# Editing a minibinder against YycF

The target is the transcriptional regulatory protein YycF from an unclassified Candidatus Omnitrophota organism.

Target sequence: MKKQKTIVIVDDEVELSEFARMVLAEKGGYEVGICNQSERAIGMIREWKPDLVLLDIMMPNVDGTEIAARLREDPELCAIPVIFLTSLMTAQEAATHPVIGKNRFLPKPINGEELLKRIREFFELEV

Starting binder sequence: MTLEEWRELLKAELKENKEYLKSLEESGDSSKESEDLKKEYREKIERLEKFLKFTEKLKEYEKRQ

The two are predicted to dock like this:
């Protein structure tokens, strides 16, 4: 029996995060939570213990690398993979360079089919 | 591609775009087409500068992994 994968989206943009959740939950079969307030991200991630965090780079008051660093410093959370969401890369750049160094990226905005494809591919590689 | 290799590509692209924008600004052309092109390059330069700054934070984050 396959365990359902759980994803937490940390992004202050409500409409984008709701769209992503709809795609991943309804079409992908994932269990998806949204955190629109960056200061609550660590608490929610600790509660959910997700299989993947989609993490916005640029949020008010905190950048995504600070949240990612705090995850890595926590022994219970340090193994949870992170994919950064960014408007700093074009869709073409993100398609050409989905991984830079040790980090994975998705562009904002991203169409639903591409989002689903990339998340499915991610979980296949995590086997 | 390593983060440092990516940073070097961003720096080169930024330099090229800044040089091109400077030449557009020095041309004195105030046509709508010229102003639209300047705006496009200013926006691209701003994005590249923000990304380059972000990669500094990303470098620090990678040291912790």
């Amino acid at each position: 029996m396959k365990k359902q994968k759980t994803i937490v989206i940390v992004d202050d943009e409500v409409e984008l995060s709701e769209f992503a959740r709809m795609v991943l939950a309804e079409k992908g079969g994932y269990e998806v939570g949204i955190c629109n307030q960056s200061e609550r991200a660590i608490g929610m991630i600790r509660e959910w213990k997700p299989d993947l965090v989609l993490l916005d780079i640029m949020m008010p008051n905190v950048d995504g690398t600070e949240i990612a660093a705090r995850l890595r410093e926590d022994p219970e959370l340090c193994a949870i993979p992170v994919i950064f969401l960014t408007s700093l890369m074009t869709a073409q750049e993100a398609a050409t360079h989905p991984v830079i160094g040790k980090n994975r990226f998705l562009p904002k905005p991203i169409n639903g089919e591409e989002l689903l494809k990339r998340i499915r591919e991610f979980f296949e590689l995590e086997v | 591609m390593t983060l440092e290799e990516w940073r070097e590509l961003l720096k080169a692209e930024l330099k090229e775009n800044k040089e091109y924008l400077k030449s557009l600004e020095e041309s004195g052309d105030s046509s709508k087409e010229s102003e639209d092109l300047k705006k496009e390059y200013r926006e691209k330069i701003e994005r590249l500068e923000k990304f380059l700054k972000f990669t500094e934070k990303l470098k620090e984050y990678e040291k912790r992994q």

All structures and binding outcomes described here are computational predictions rather than measurements.

## Step 1: T2Y, W6H and K50L

The predicted effect of T2Y, W6H and K50L is a reduction in binding relative to the starting design, our first baseline. Before the edits, binder T2 grazes target I100 and G101, W6 in the binder's first helix rests against target H97 and I100, and K50 in its second helix leans on target L88. The variant cannot be placed reliably on the target, so its contacts cannot show which edit is responsible. All three are dropped.

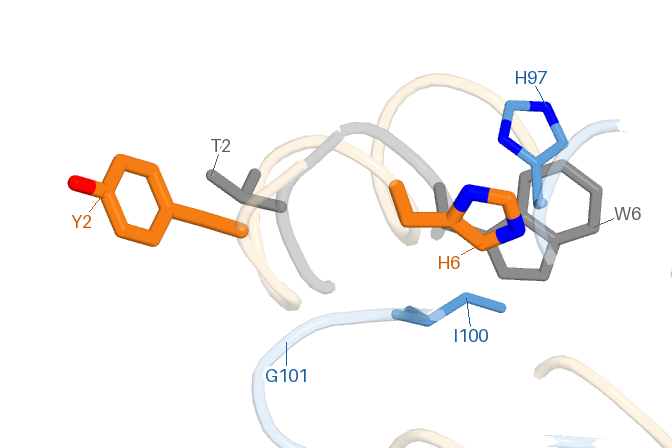
W6H and T2Y beside target H97, I100 and G101, with old side chains in gray, new ones in orange and target residues in blue. Only one of the repeated predictions is pictured each time, with dashes for its possible hydrogen bonds; some don't hold up in repeat predictions, and the text doesn't count them.

## Step 2: W6F, K50Y and K57S

For the W6F, K50Y and K57S variant, the modelled interface binds worse. Binder F6 keeps the tryptophan's partners, and Y50 reaches target M58 as well as L88. In the second helix, S57 touches target T65 but gives up the lysine's salt bridge to target D63. Losing that charge pair may be the cost, although the edits are not separated. The baseline stands.

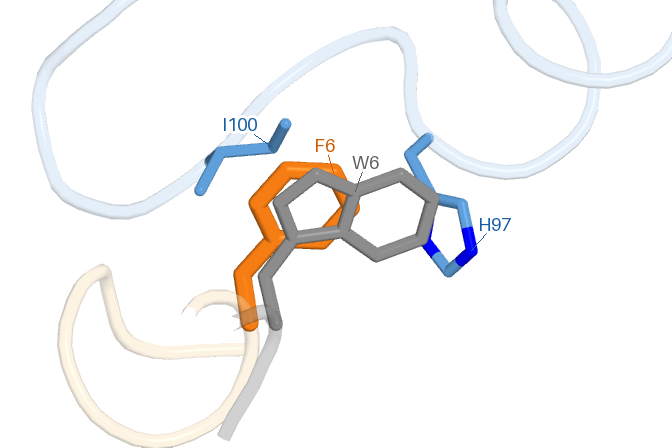
W6F with target H97 and I100.

## Step 3: M1F, R47K and L58N

M1F, R47K and L58N, placed in the baseline, shift predicted binding sharply for the worse and are discarded. Binder M1 originally lies against target H97 and shares a backbone hydrogen bond with G101. In the second helix, R47 hydrogen-bonds to the backbone of target L88 and pairs with E93, while binder L58 sits against target N103 and F105.

The variant has no dependable bound structure. Lysine may fail to reproduce arginine's hydrogen bonding, and polar asparagine may suit the target's aromatic ring poorly, but both are conjectures.

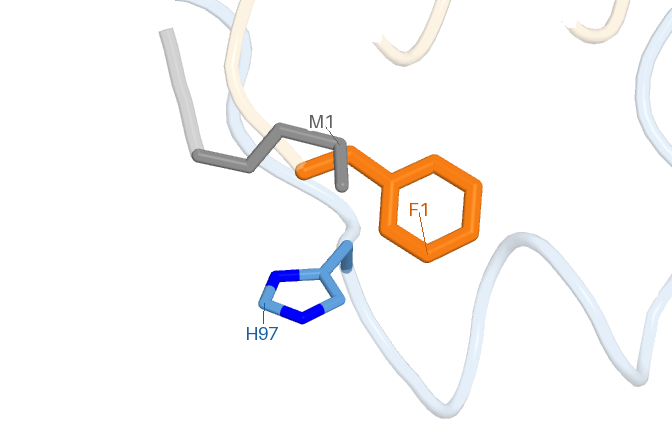
M1F with target H97.

## Step 4: T2S

In the modelled complex, the T2S variant binds about as favorably as the baseline. Threonine and serine both only brush target I100 and G101 from the binder's N-terminal loop, so the methyl group that distinguishes them appears to matter little. T2 stays.

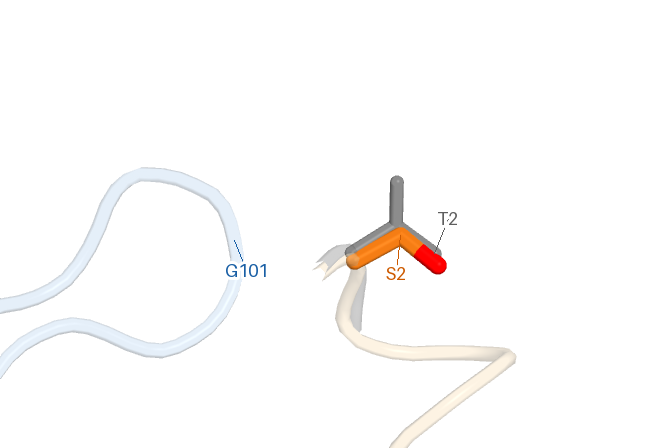
T2S with target G101.

## Step 5: W6Y

Predicted binding by the W6Y variant surpasses that of the baseline. Tyrosine sits against target H97 and I100, just as tryptophan does, so the local contacts do not explain the gain.

Elsewhere, binder F51 and F54 pick up target F105, and binder Q65 reaches target K102. Some packing also disappears: binder K57 with target D63, binder L58 with target F105, and binder Y61 with target R72. The smaller ring may let the helices settle differently against the target. W6Y joins the baseline.

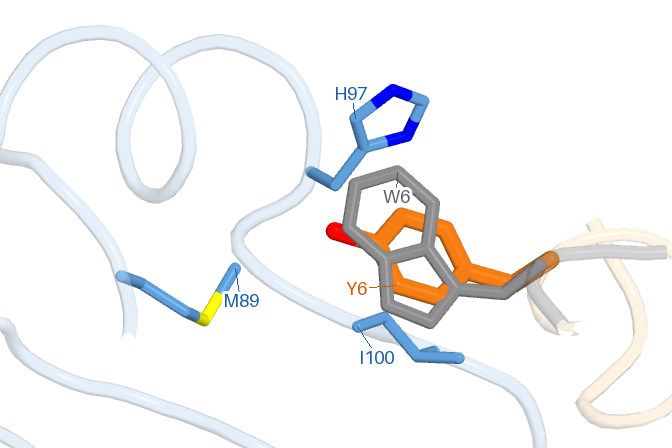
W6Y with target M89, H97 and I100.

## Step 6: N17Y, F51Y and K59D

The computed effect of N17Y, F51Y and K59D is a large reduction in binding. Binder N17 and K59 have no lasting contact with the target, whereas F51, in the second helix, nestles among target L88, M89, I100 and F105. A hydroxyl could be costly in such a hydrophobic spot, and aspartate could weaken the helix. With no trustworthy placement for the variant, the cause remains open. None of the edits is kept.

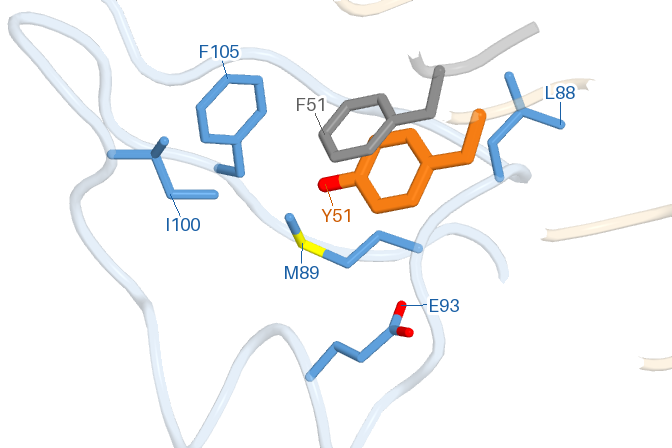
F51Y with target L88, M89, E93, I100 and F105.

## Step 7: R47E

R47E, introduced into the baseline, shifts modelled binding very unfavorably. The arginine lies along target L88, hydrogen-bonds to its backbone and forms a salt bridge with target E93. Glutamate keeps only a glancing touch on L88. Packing shifts along the helix too, with binder K50 leaving target L88 and binder Y61 leaving target F84 and N103.

The likely reason is that a carboxylate cannot donate the hydrogen bond and brings negative charge toward an acidic partner. R47 is retained.

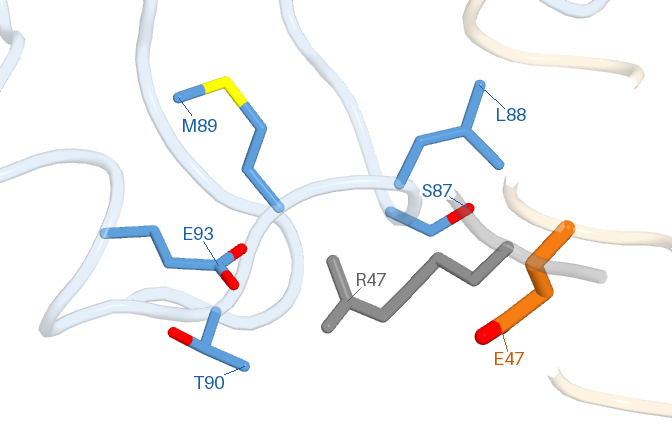
R47E with target S87, L88, M89, T90 and E93.

## Step 8: L3Q, L9N and F54M

With L3Q, L9N and F54M, the interface is predicted to bind worse. In the binder's first helix, Q3 meets target I100 more fully than leucine does, and position 9 still has no steady target contact. In the second helix, F54 spans target I57, T65 and F105, but M54 holds only I57, while binder L58 takes up the others and leaves target N103.

The missing ring may matter, or asparagine may destabilize the first helix. The baseline is unchanged.

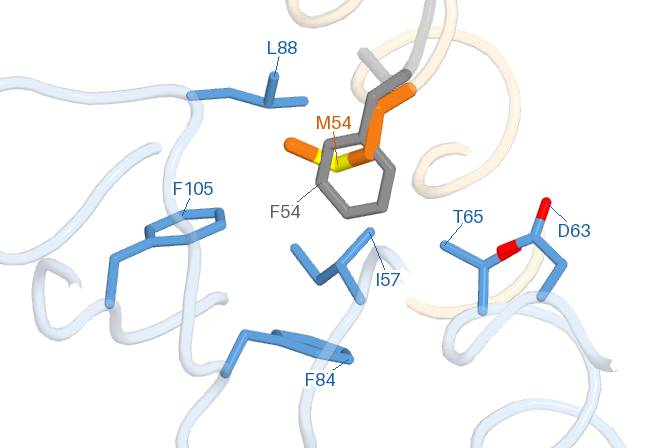
F54M with target I57, D63, T65, F84, L88 and F105.

## Step 9: Y61L

In the modelled complex, the Y61L variant binds about as well as the baseline. Near the end of the second helix, binder Y61 contacts target A68, A69, F84 and N103. Leucine keeps the alanines and trades the rest for target R72, while binder L58 gains target F105. An aromatic ring seems dispensable here, but without a clear gain Y61 stays.

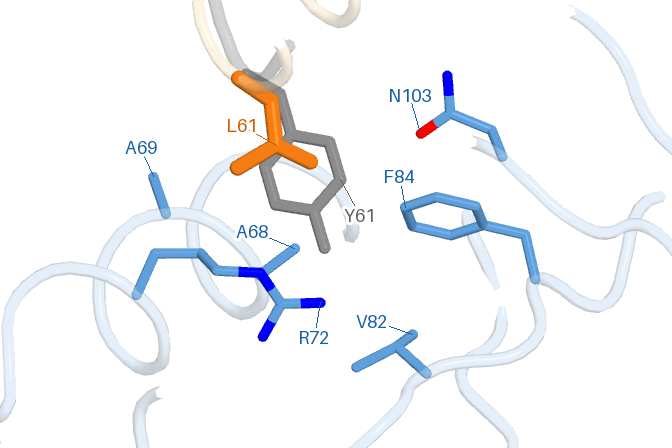
Y61L with target A68, A69, R72, V82, F84 and N103.

## Step 10: N17S and F51W

Computed binding by the N17S and F51W variant exceeds that of the baseline. Binder position 17, in the first helix, has no steady target contact before or after. W51 keeps target L88, M89 and F105 and exchanges I100 for I57. Nearby, binder F54 loses target F105, and binder L58 loses target F84.

The broader indole ring plausibly fills this hydrophobic patch better, though this step alone cannot divide the credit. Both edits are carried forward.

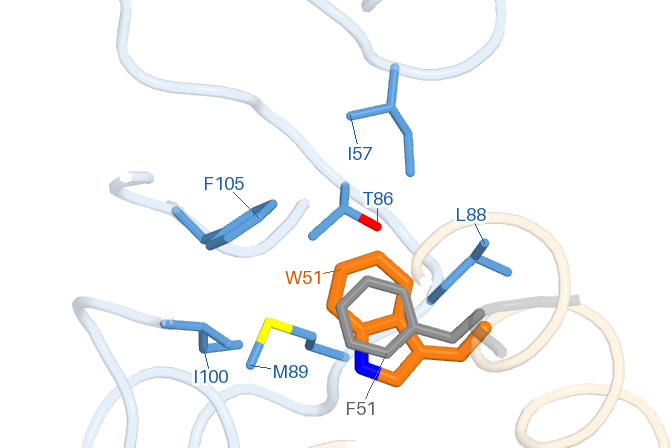
F51W with target I57, T86, L88, M89, I100 and F105.

## Step 11: M1Y and R64F

Judged against the baseline, the expected effect of M1Y and R64F is weaker binding. Binder Y1 preserves the contact with target H97 and the backbone hydrogen bond to G101. At the end of the second helix, F64 gives up the arginine's salt bridge with target E73 and merely skims R72. That loss is the more obvious suspect, although M1Y may contribute. Neither edit is kept.

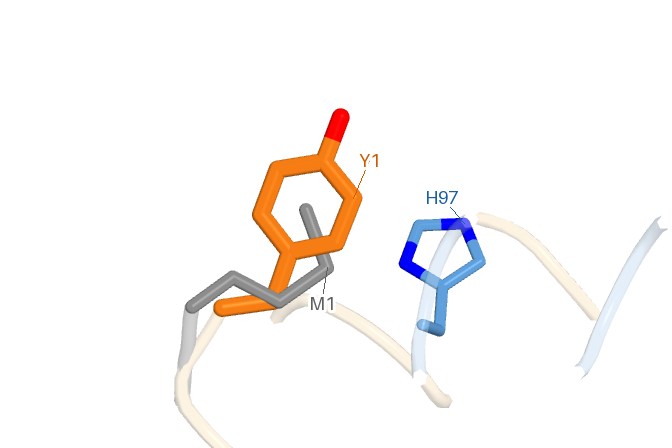
M1Y with target H97.

## Step 12: T2S

For T2S on the current baseline, the predicted interface binds much the same. Either side chain again just grazes target I100 and G101. Binder W51 adds a contact with target T86, to no evident benefit, and T2 remains.

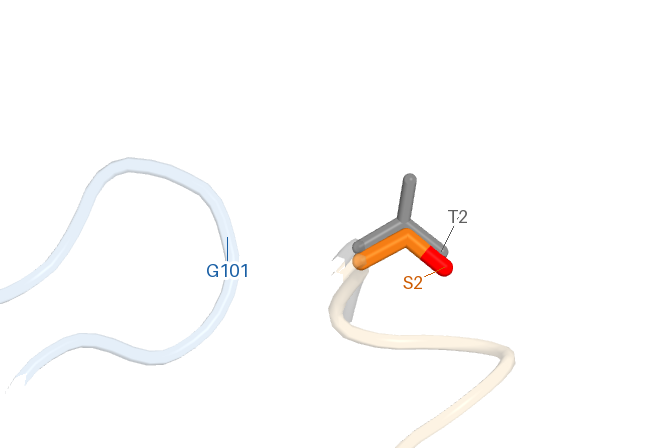
T2S beside target G101.

## Step 13: F54Y

F54Y, placed in the baseline, leaves predicted binding roughly where it is. Phenylalanine contacts target I57 and T65, while tyrosine contacts target I57, M58, D63 and L88. Binder K57 and L58 move onto target T65 and binder L3 onto target I100, but binder Y61 loses target A69.

This partly polar site seems to accommodate a hydroxyl, yet touching more residues brings no clear advantage. The edit is not adopted.

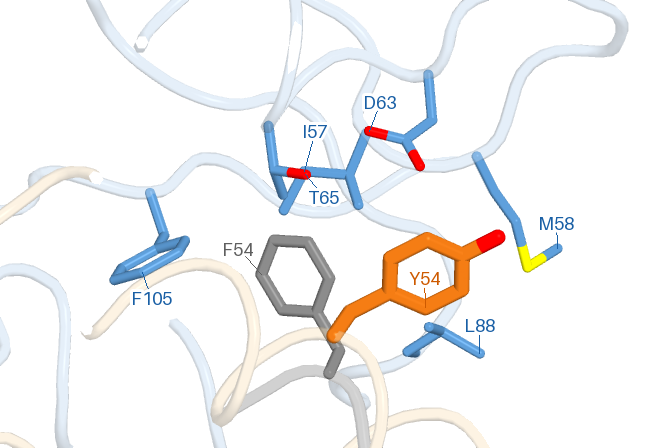
F54Y with target I57, M58, D63, T65, L88 and F105.

## Step 14: E49K and W51F

In complex with the target, the E49K and W51F variant is predicted to bind less favorably than the baseline. Binder position 49, in the second helix, makes no lasting target contact with either charge. F51 retains target L88, M89 and F105 but loses I57. New contacts from binder F54 to target F84 and F105, and from binder L58 to target F84, apparently do not compensate. Both edits are set aside.

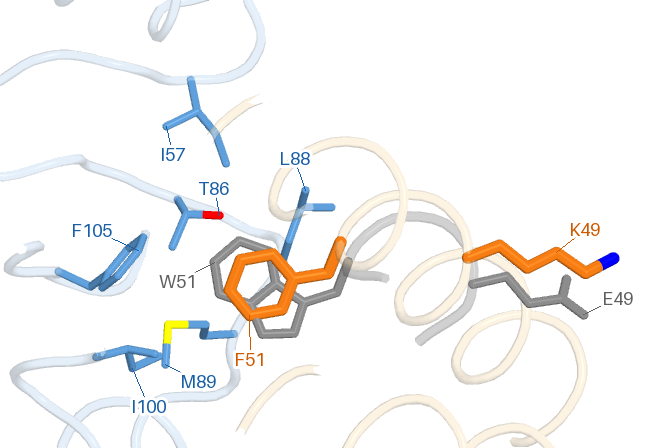
W51F and E49K with target I57, T86, L88, M89, I100 and F105.

## Step 15: W51F

Predicted binding by the W51F variant trails that of the baseline. The smaller ring again loses target I57, even as binder F54 and L58 regain target F105 and F84, respectively. Because binder S17 is present in both designs, this comparison isolates position 51. Tryptophan is favored in its own right, probably for its reach across the patch, and it stays.

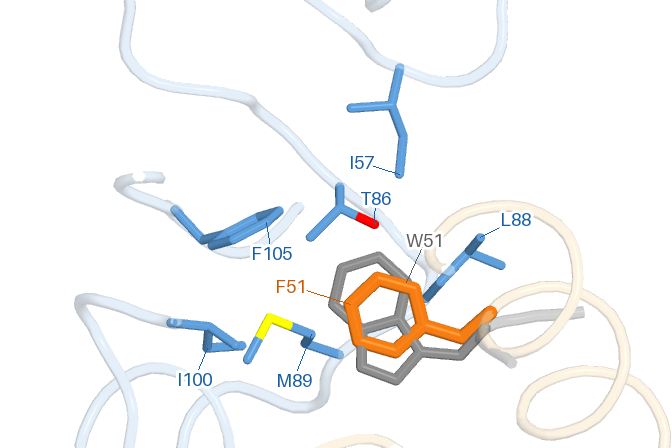
W51F with target I57, T86, L88, M89, I100 and F105.

## Step 16: F54Y, Y61N and E62D

The predicted effect of F54Y, Y61N and E62D on binding is an improvement. Binder Y54 keeps target I57 and T65 and adds M58, D63 and L88. Binder N61 gives up most of the tyrosine's packing, but still touches target A69 and now hydrogen-bonds to the backbone of target T65. Binder D62 preserves glutamate's interactions with target K102 and N103 and adds a hydrogen bond from its own backbone to K102. As in step 13, binder L3 gains target I100, and binder K57 and L58 gain target T65.

F54Y alone is predicted to be neutral on this baseline, so the gain seems to need at least one of the other edits. Shorter side chains may let the end of the helix sit closer to the target. All three edits are kept.

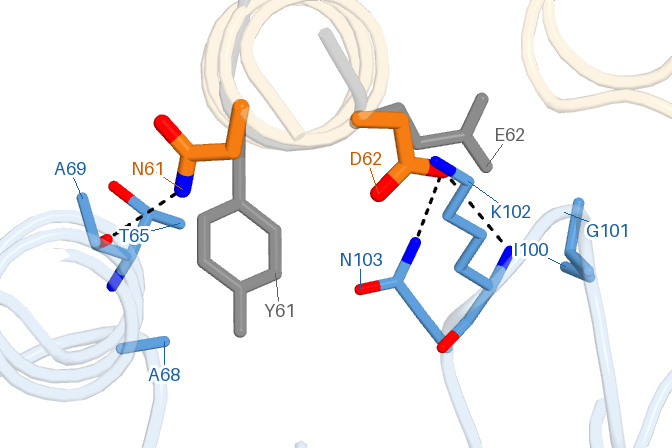
Y61N and E62D with target T65, A68, A69, I100, G101, K102 and N103.

## The resulting design

The best design overall comes from step 16 and carries W6Y, N17S, F51W, F54Y, Y61N and E62D. It is predicted to bind far better than the starting design, and its interface is modelled with confidence.

Final binder sequence: MTLEEYRELLKAELKESKEYLKSLEESGDSSKESEDLKKEYREKIERLEKWLKYTEKLKENDKRQ

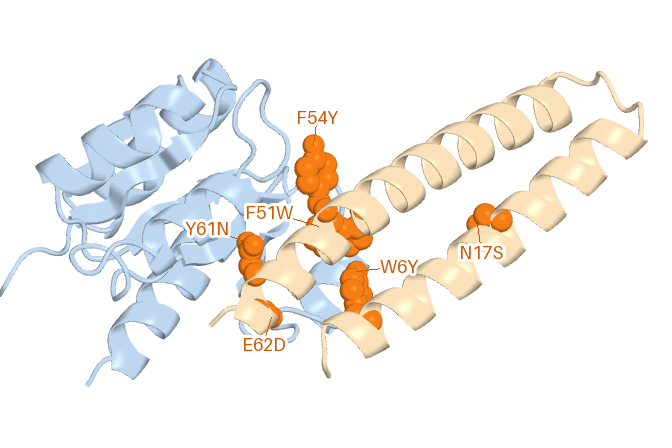
The whole final complex, with the target in pale blue, the binder in pale orange and side chains that differ from the start as orange spheres.

## What YycF wants from a binder

The predictions favor a second helix that covers the target's hydrophobic patch with large side chains. Tryptophan is preferred over phenylalanine at binder position 51, where it spans target I57, L88, M89 and F105. Beside it, position 54 accepts phenylalanine or tyrosine, and binder L58 covers target T65, F84 and F105. On the first helix, tyrosine is preferred over tryptophan at position 6, against target H97 and I100.

Around that core, the favored designs match charges and make hydrogen bonds. The clearest case is binder R47, which engages target E93 and the backbone of L88. Binder K57 pairs with target D63 and E66. Short polar residues, N61 and D62, are favored in combination with Y54, bonding to target T65, K102 and N103.

The predictions argue most directly against an acidic residue at binder position 47 and against shrinking W51. Removing the positive charge at 57 or 64, or introducing tyrosine at 51, methionine at 54 or asparagine at 58, also deserves caution, though each is seen only alongside other edits.